# Tuning a minibinder against a bacterial nucleoside phosphorylase

The target was a bacterial pyrimidine/purine nucleoside phosphorylase. Its binding site lay across several β-strands and adjoining loops, with a mixture of aromatic, polar and charged side chains.

Target sequence: MIAVNQYFEGKVKSMSFENSQGQVTSGVMDVGEYTFSTTKNELMQVICGELSVKLAGQDSYSSYPSGTEFTVAANAEFEVSVKQQTAYLCFYR

Starting minibinder: MELVKLSKKQVEAVLKRAEEIAKEGFEVKIIYEEGNIKDILIRNPKGKERWLIAGPEEDDGEPSELALEIALRMLRKAVKRLREEAEEQ

Predicted structure:
């Protein structure tokens, strides 16, 4: 069964599933400023749009446009600034 | 990105920090799911806001001792950024 998730009063919506690549979430983030946390290592792939991301320990945001990816360590937090609705994939490792 | 599972004691600690933040003049809204914190909204007096998620559930379903530390750090960073934005001309 595919799980449907809503966060932040509907500003972030996603679907979670599992396949041969493990646990996966596919979602869309609306325009906004967010802080997320992790318990597992995550690979984030930007599919459509752009995420500006500040990882734990960094002093500034880096831009991740469509077709790029970044990783987030387990048990960390990261900040995301979204200026246009953006679609992503998240793989839990 | 999933909610971090907090123990009842850890939820109480986060709520205390949120109360302190509210006394500093911020609007704080906490959204719960299944007895745990799902989302936190913090808004400064100029209407700028940040949405925080408490993180995902632990693999074994047990709350992590690190989860509280992460939650408090997220709150601290959000307040610092929102305070700076409120002081910008």
């Amino acid at each position: 069964m595919i799980a449907v998730n809503q966060y932040f009063e509907g500003k972030v919506k996603s679907m979670s599933f599992e396949n041969s690549q493990g646990q996966v979430t596919s979602g869309v983030m609306d325009v906004g400023e967010y802080t997320f946390s992790t318990t597992k290592n995550e690979l984030m792939q930007v599919i459509c749009g752009e995420l500006s991301v500040k990882l734990a320990g960094q002093d500034s945001y880096s831009s991740y446009p469509s077709g790029t990816e970044f990783t987030v360590a387990a048990n960390a937090e990261f900040e995301v600034s979204v200026k246009q609705q953006t679609a992503y994939l998240c793989f839990y490792r | 990105m999933e909610l971090v599972k907090l123990s009842k004691k850890q939820v109480e600690a986060v709520l205390k920090r949120a109360e302190e933040i509210a006394k500093e003049g911020f609007e704080v809204k906490i959204i719960y799911e299944e007895g745990n914190i799902k989302d936190i909204l913090i808004r400064n007096p100029k209407g700028k806001e940040r949405w925080l998620i408490a993180g995902p559930e632990e693999d074994d379903g047990e709350p992590s001792e690190l989860a509280l530390e992460i939650a408090l750090r997220m709150l601290r960073k959000a307040v610092k950024r929102l305070r700076e934005e409120a002081e910008e001309q």

All structures and effects on binding described here were computed, not measured in a laboratory. Each mutant was compared with the parent sequence, meaning the best design up to that point, which changed only where stated.

## 1. I31Y/D39P

The binder's Ile31 rested against target Glu9, while its Asp39 touched target Phe8 and hydrogen-bonded to that residue's backbone. When it came to I31Y/D39P, predicted binding got worse. The mutant could not be placed reliably on the target. Proline may have disturbed the binder's strand and its hydrogen bond, though the bulky tyrosine could also have been responsible.

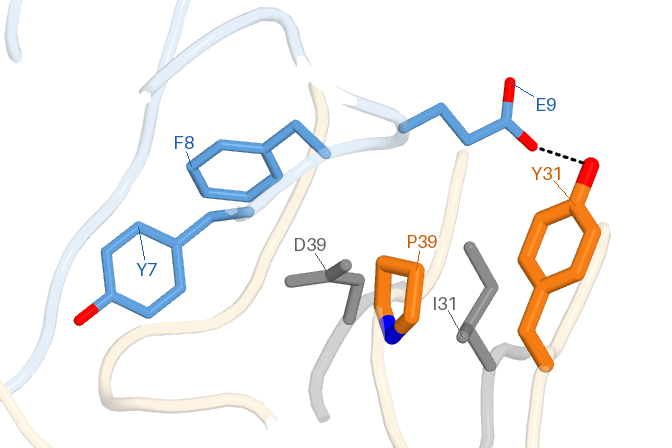
I31Y/D39P near target Tyr7, Phe8 and Glu9, with old side chains in gray, new ones in orange and target residues in blue. Dashes in these pictures mark polar contacts in a single prediction; some don't hold up in repeat predictions, and the text doesn't count them.

## 2. M74Y

Met74, on the binder's second helix, lay against target Thr35, Phe36, Ser37 and Glu77. After M74Y, the binder was predicted to bind more loosely. No dependable complex emerged, suggesting that flexible methionine followed this surface better than a rigid ring could.

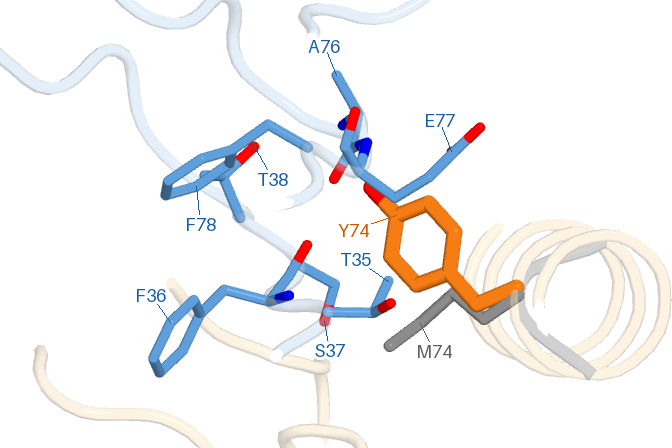
M74Y overlaid on the parent's pose, near target Thr35, Phe36, Ser37 and Glu77.

## 3. R73Y/K77E

The binder's helical Arg73 and Lys77 both formed salt bridges with target Glu77. R73Y/K77E was a predicted setback, and the binder's position became uncertain. Removing both positive charges and adding a negative one probably turned attraction into repulsion.

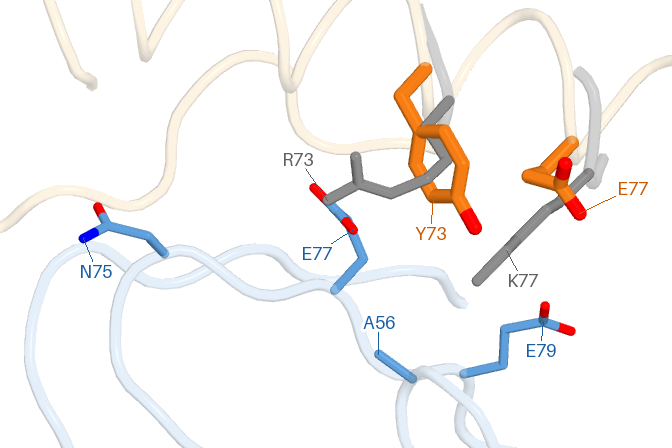
R73Y/K77E near target Asn75, Glu77 and Glu79.

## 4. K77W

This mutation changed only the binder's Lys77, a salt-bridge partner of target Glu77. With K77W, modelled binding got worse, and no clear binding mode remained. Tryptophan's bulk was apparently a poor substitute for a positive charge beside this acidic residue.

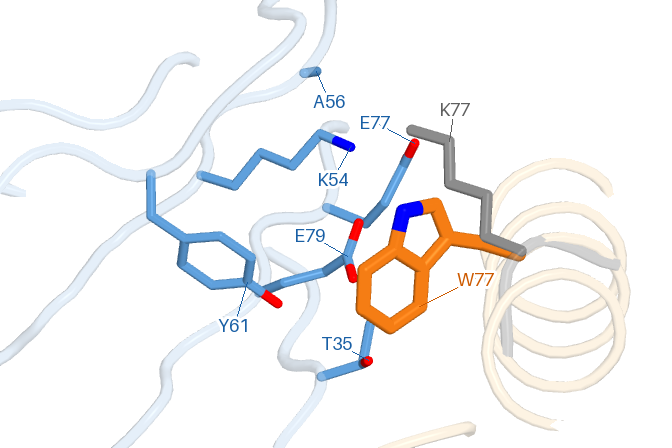
K77W overlaid on the parent's pose, near target Tyr61, Glu77 and Glu79.

## 5. R50L/W51D/I70K

In a binder loop, Arg50 hydrogen-bonded to target Tyr61 and paired with Glu79. Neighboring Trp51 covered target Phe8, Glu9, Lys11 and Tyr34, its backbone bonding to those of Glu33 and Thr35. The binder's helical Ile70 touched target Asn75.

After R50L/W51D/I70K, the binder was expected to bind far more loosely. Its placement was unreliable. Exchanging a large aromatic group for a small acid was a plausible cause, but the three effects could not be separated.

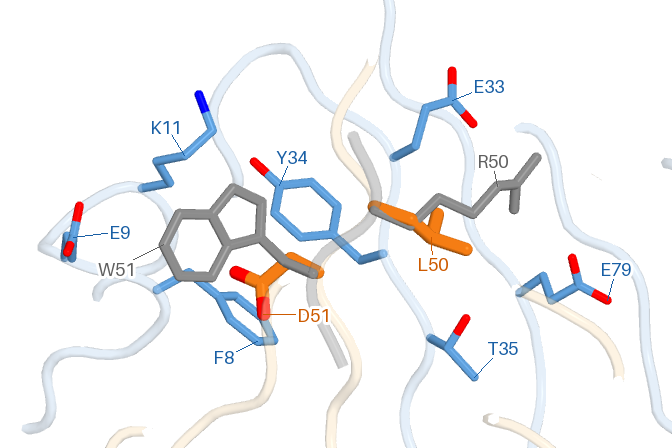
R50L and W51D overlaid on the parent's pose, near target Phe8, Lys11, Tyr34 and Glu79.

## 6. M1E/L52R

The binder's Met1 nestled among target Met29, Phe36, Met44, Phe78 and Tyr88, and its backbone hydrogen-bonded to Tyr92. Its Leu52 only grazed target Phe8 and Thr35. M1E/L52R was predicted to be a major setback, yielding no trustworthy complex. Burying a charge in a hydrophobic pocket is costly, which made Glu1 the likelier cause, although Arg52 may have contributed.

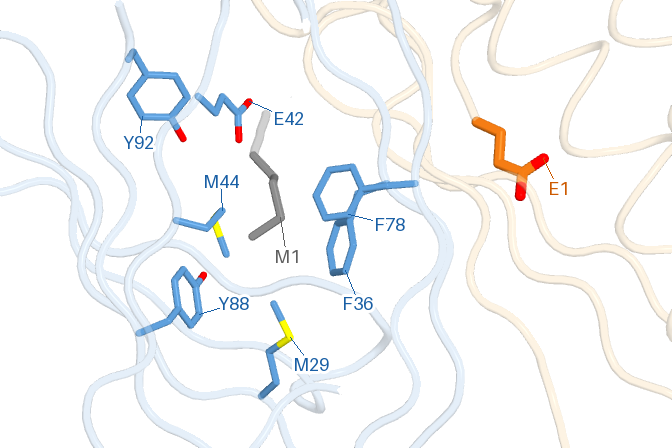
M1E overlaid on the parent's pose, near target Met29, Phe36, Met44, Phe78 and Tyr88.

## 7. G55A

The backbone of the binder's loop residue Gly55 hydrogen-bonded to target Ser37. As for G55A, predicted binding stayed about where it was. Ala55 bonded to target Tyr7 instead, while the binder's Glu2 paired with the Ser37 backbone. The binder's Arg81 gained a salt bridge with target Glu79 but also approached the positive Lys54. These changes may have cancelled out.

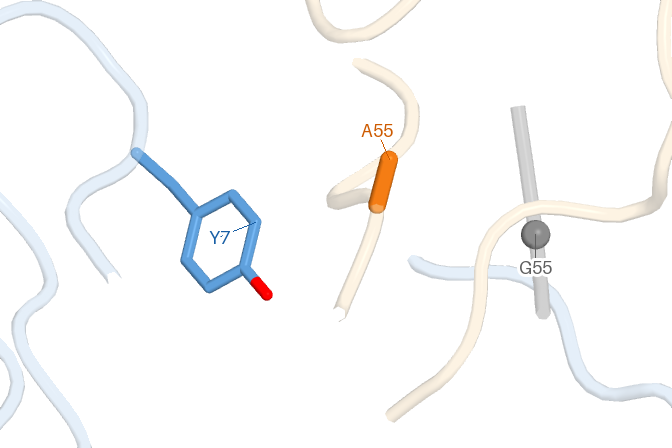
G55A near target Tyr7, with the parent overlaid on the mutant's pose.

## 8. K29L/I70L

The binder's strand residue Lys29 formed a salt bridge with target Glu9, and its Ile70 leaned on target Asn75. After K29L/I70L, the binder was predicted to bind more loosely. With no credible arrangement to inspect, either the lost charge or the altered branching at position 70 could have mattered.

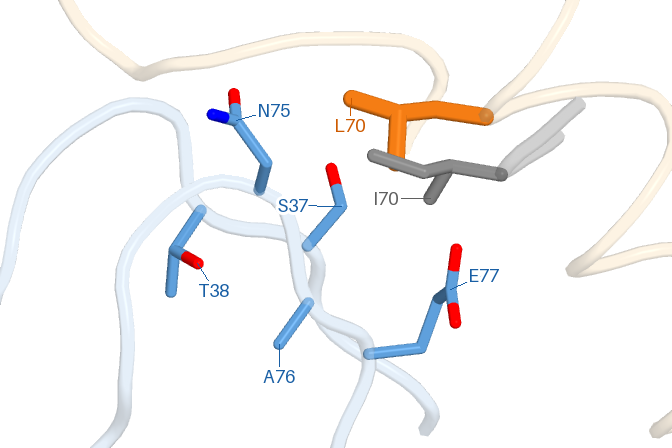
I70L near target Ser37, Thr38, Asn75 and Glu77.

## 9. P56L/E58Q

On the binder's fourth strand, Pro56 touched target Thr39, while Glu58 had no lasting partner. P56L/E58Q was expected to be a wash. Leu56 still touched Thr39 and Gln58 remained free, so the interface apparently had little preference here.

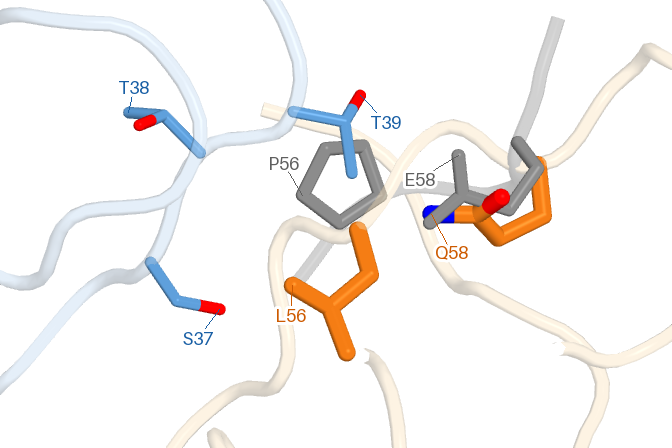
P56L/E58Q near target Ser37, Thr38 and Thr39.

## 10. I70G/K77P

The binder's Ile70 and Lys77 contacted target Asn75 and Glu77, respectively. When it came to I70G/K77P, predicted binding got worse, and the fit became uncertain. Besides removing the contacting side chains, glycine and proline both tend to destabilize helices, so the supporting structure may have suffered too.

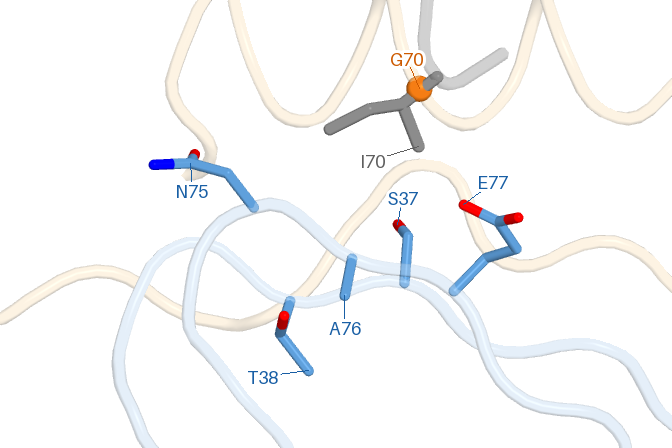
I70G overlaid on the parent's pose, near target Asn75, Ala76 and Glu77.

## 11. G55S/M74N

The binder's Gly55 bonded through its backbone to target Ser37, and its Met74 spanned target Thr35 to Ser37 and Glu77. After G55S/M74N, the binder was expected to bind more loosely, with no well-defined complex. Given the earlier tolerance of Ala55, the short, polar Asn74 was the stronger suspect, though it was not tested alone.

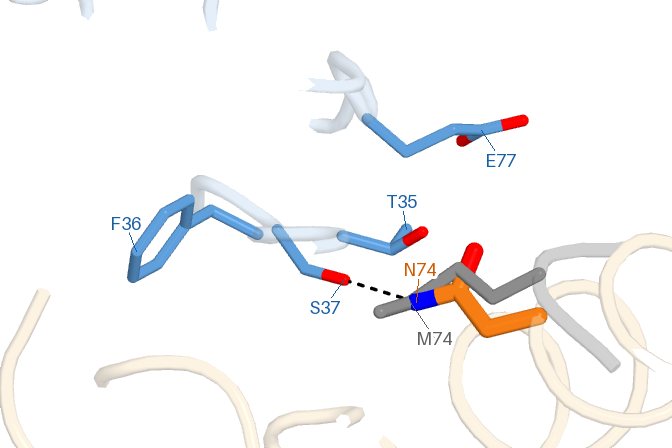
M74N near target Thr35, Phe36, Ser37 and Glu77.

## 12. I53A

The binder's loop residue Ile53 sat against target Tyr7, Phe8 and Phe36, with a backbone hydrogen bond to Thr35. I53A was a predicted improvement and became the parent sequence. Ala53 kept the backbone bond but, of those rings, touched only Phe8. The contacts did not explain the gain; perhaps a smaller side chain let the loop settle more easily.

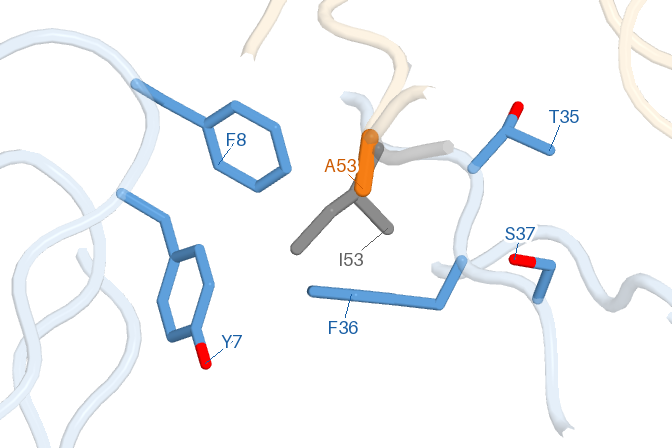
I53A near target Tyr7, Phe8, Thr35 and Phe36.

## 13. M1P/L52I/P56V

In this parent, the binder's Met1 no longer held a consistent contact. Its Leu52 brushed target Phe8 and Thr35, and its Pro56 touched target Thr39. With M1P/L52I/P56V, predicted binding got better, and all three mutations were carried forward.

Pro1 lodged among target Phe36, Met44, Phe78, Tyr88 and Cys90. Ile52 remained marginal and Val56 left Thr39, while the binder's Leu3 and Ala53 reached target Tyr7 and Phe36, respectively. Refilling the hydrophobic pocket plausibly helped, although proline's contribution was not isolated.

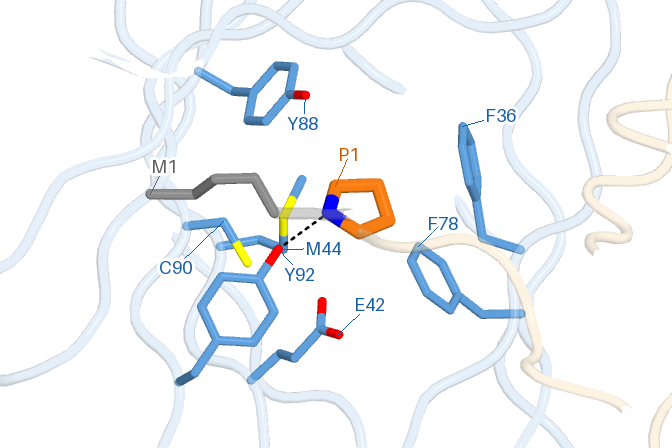
M1P near target Phe36, Met44, Phe78, Tyr88 and Cys90, with the parent overlaid on the mutant's pose.

## 14. Y32F/E49K

The binder's strand residue Tyr32 had no regular target partner, and its loop residue Glu49 just reached target Glu33. After Y32F/E49K, the binder was predicted to bind more loosely.

Neither new residue engaged the target. Elsewhere, the binder's Arg50 lost target Tyr61 and Glu79, and its Lys38 lost target Gln6. New contacts from binder Glu2, Leu3 and Arg81 to target Ser37, Phe8 and Glu33, respectively, apparently failed to compensate.

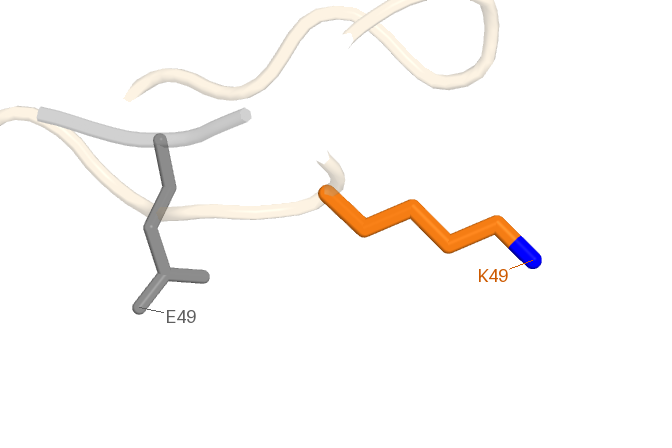
E49K with the parent overlaid on the mutant's pose and no target residue near enough to draw.

## 15. E49K/A54Q

The binder's Glu49 lay at the fringe of target Glu33, and its loop residue Ala54 by now had no stable contact. E49K/A54Q was computed to be a large improvement and became the parent sequence.

Gln54 hydrogen-bonded to target Thr35, while Lys49 stayed unengaged. The binder's Glu2 paired with the target's Ser37 backbone, and its Leu3 and Ile52 reached target Phe8 and Glu33. Polar contacts from binder Lys29, Lys38 and Asp39 disappeared. Because E49K also appeared in the previous mutant, Gln54 may have favored this rearrangement, though Y32F could have masked a benefit from Lys49.

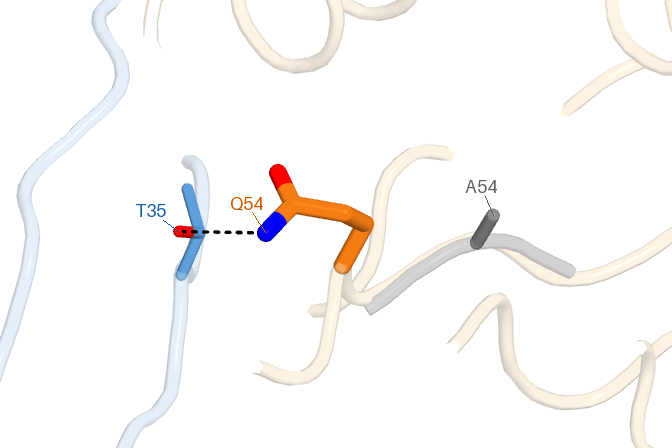
A54Q near target Thr35, with the parent overlaid on the mutant's pose.

## 16. E2N

Besides its backbone bond to target Ser37, the binder's Glu2 hydrogen-bonded to Thr39, rested on Tyr92 and sat near the similarly charged Glu42. When it came to E2N, predicted binding got much worse.

Asn2 retained only the backbone bond, and the binder's Gln54 lost target Thr35. Glutamate's longer reach and its hydrogen bond seemingly outweighed any repulsion from Glu42.

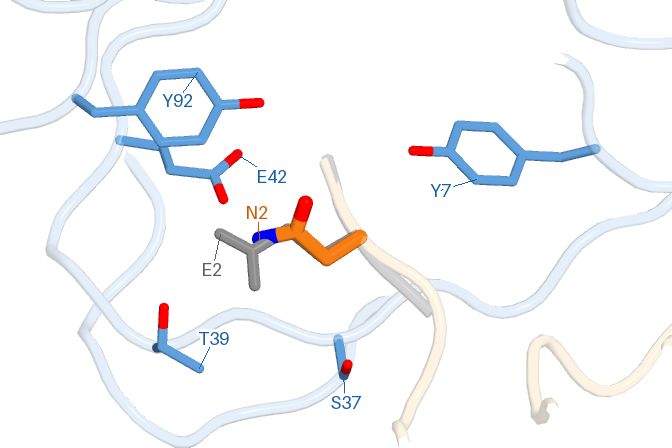
E2N near target Ser37, Thr39, Glu42 and Tyr92.

## 17. A53F/Q54I

The binder's Ala53 now touched target Phe8 and Tyr34 and paired with the backbones of Glu33 and Thr35, while its Gln54 hydrogen-bonded to Thr35. After A53F/Q54I, the binder was predicted to bind tighter, and both mutations were kept.

Phe53 preserved the backbone pairing and covered target Phe8, Glu9, Lys11 and Tyr34, the patch originally occupied by the binder's Trp51. Ile54 made only glancing contact, but the backbones of binder Phe53 and Gly55 gained bonds to Thr35. The loop had apparently shifted along the target, which could explain why position 53 first benefited from shrinking and now accommodated a ring.

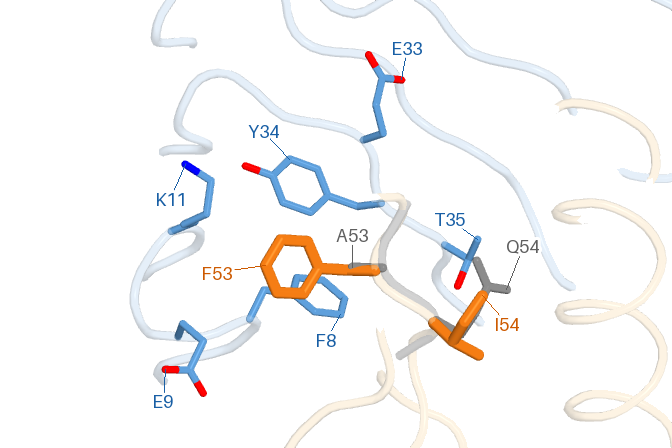
A53F/Q54I near target Phe8, Glu9, Lys11, Tyr34 and Thr35.

## 18. R73K

The binder's Arg73 lay against target Glu77 and formed a salt bridge with it. R73K was predicted to be a wash, so arginine stayed. Lys73 kept the contact without the salt bridge, suggesting that a long, positive side chain sufficed.

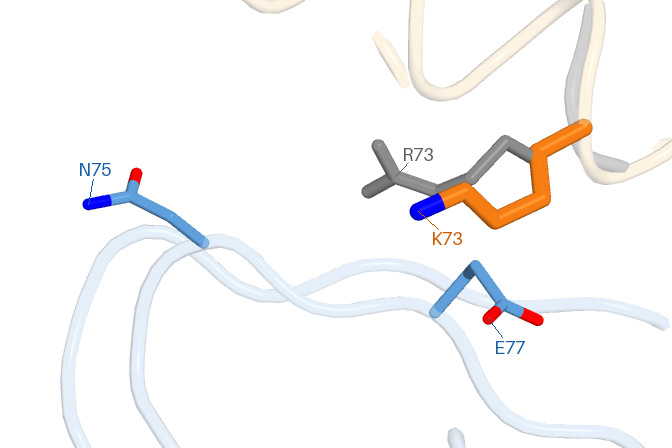
R73K near target Asn75 and Glu77.

## What this target wants from a binder

The best design came from mutant 17 and was predicted to bind far better than the start, with a confidently modelled interface. Its net changes were M1P/E49K/L52I/I53F/A54I/P56V.

Final sequence: PELVKLSKKQVEAVLKRAEEIAKEGFEVKIIYEEGNIKDILIRNPKGKKRWIFIGVEEDDGEPSELALEIALRMLRKAVKRLREEAEEQ

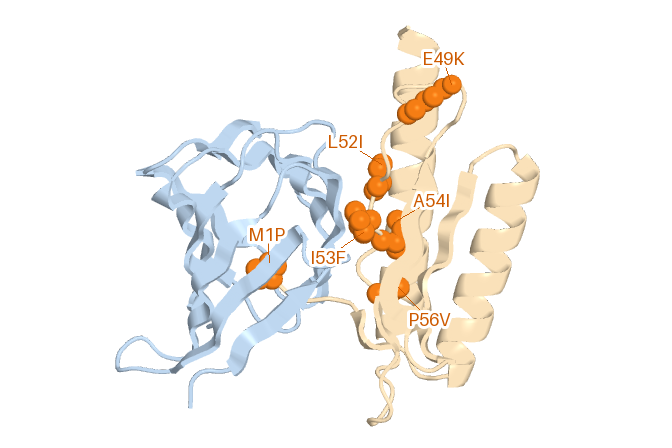
The final complex, with the target in pale blue, the binder in pale orange and side chains that differ from the start as orange spheres.

At the binder's amino terminus, the predictions favored a nonpolar residue such as Pro1 in the pocket around target Phe36, Met44, Phe78 and Tyr88. Beside it, Glu2 reached target Thr39 and Tyr92, and Leu3 covered target Tyr7, Phe8 and Phe36. In the binder's central loop, they favored an aromatic residue, ultimately Phe53, over target Phe8 and Tyr34, supported by backbone bonds to Glu33 and Thr35. On the helix, they favored flexible Met74 against target Thr35 to Ser37, Ile70 against Asn75, and positive side chains at binder positions 73 and 77 facing Glu77.

The predictions argued most directly against replacing the binder's Glu2 with asparagine, or its Met74 or Lys77 with bulky rings. Combined mutations also cautioned against charges in the hydrophobic pocket or on the aromatic patch, an acid facing target Glu77, and helix-breaking residues along the contact helix.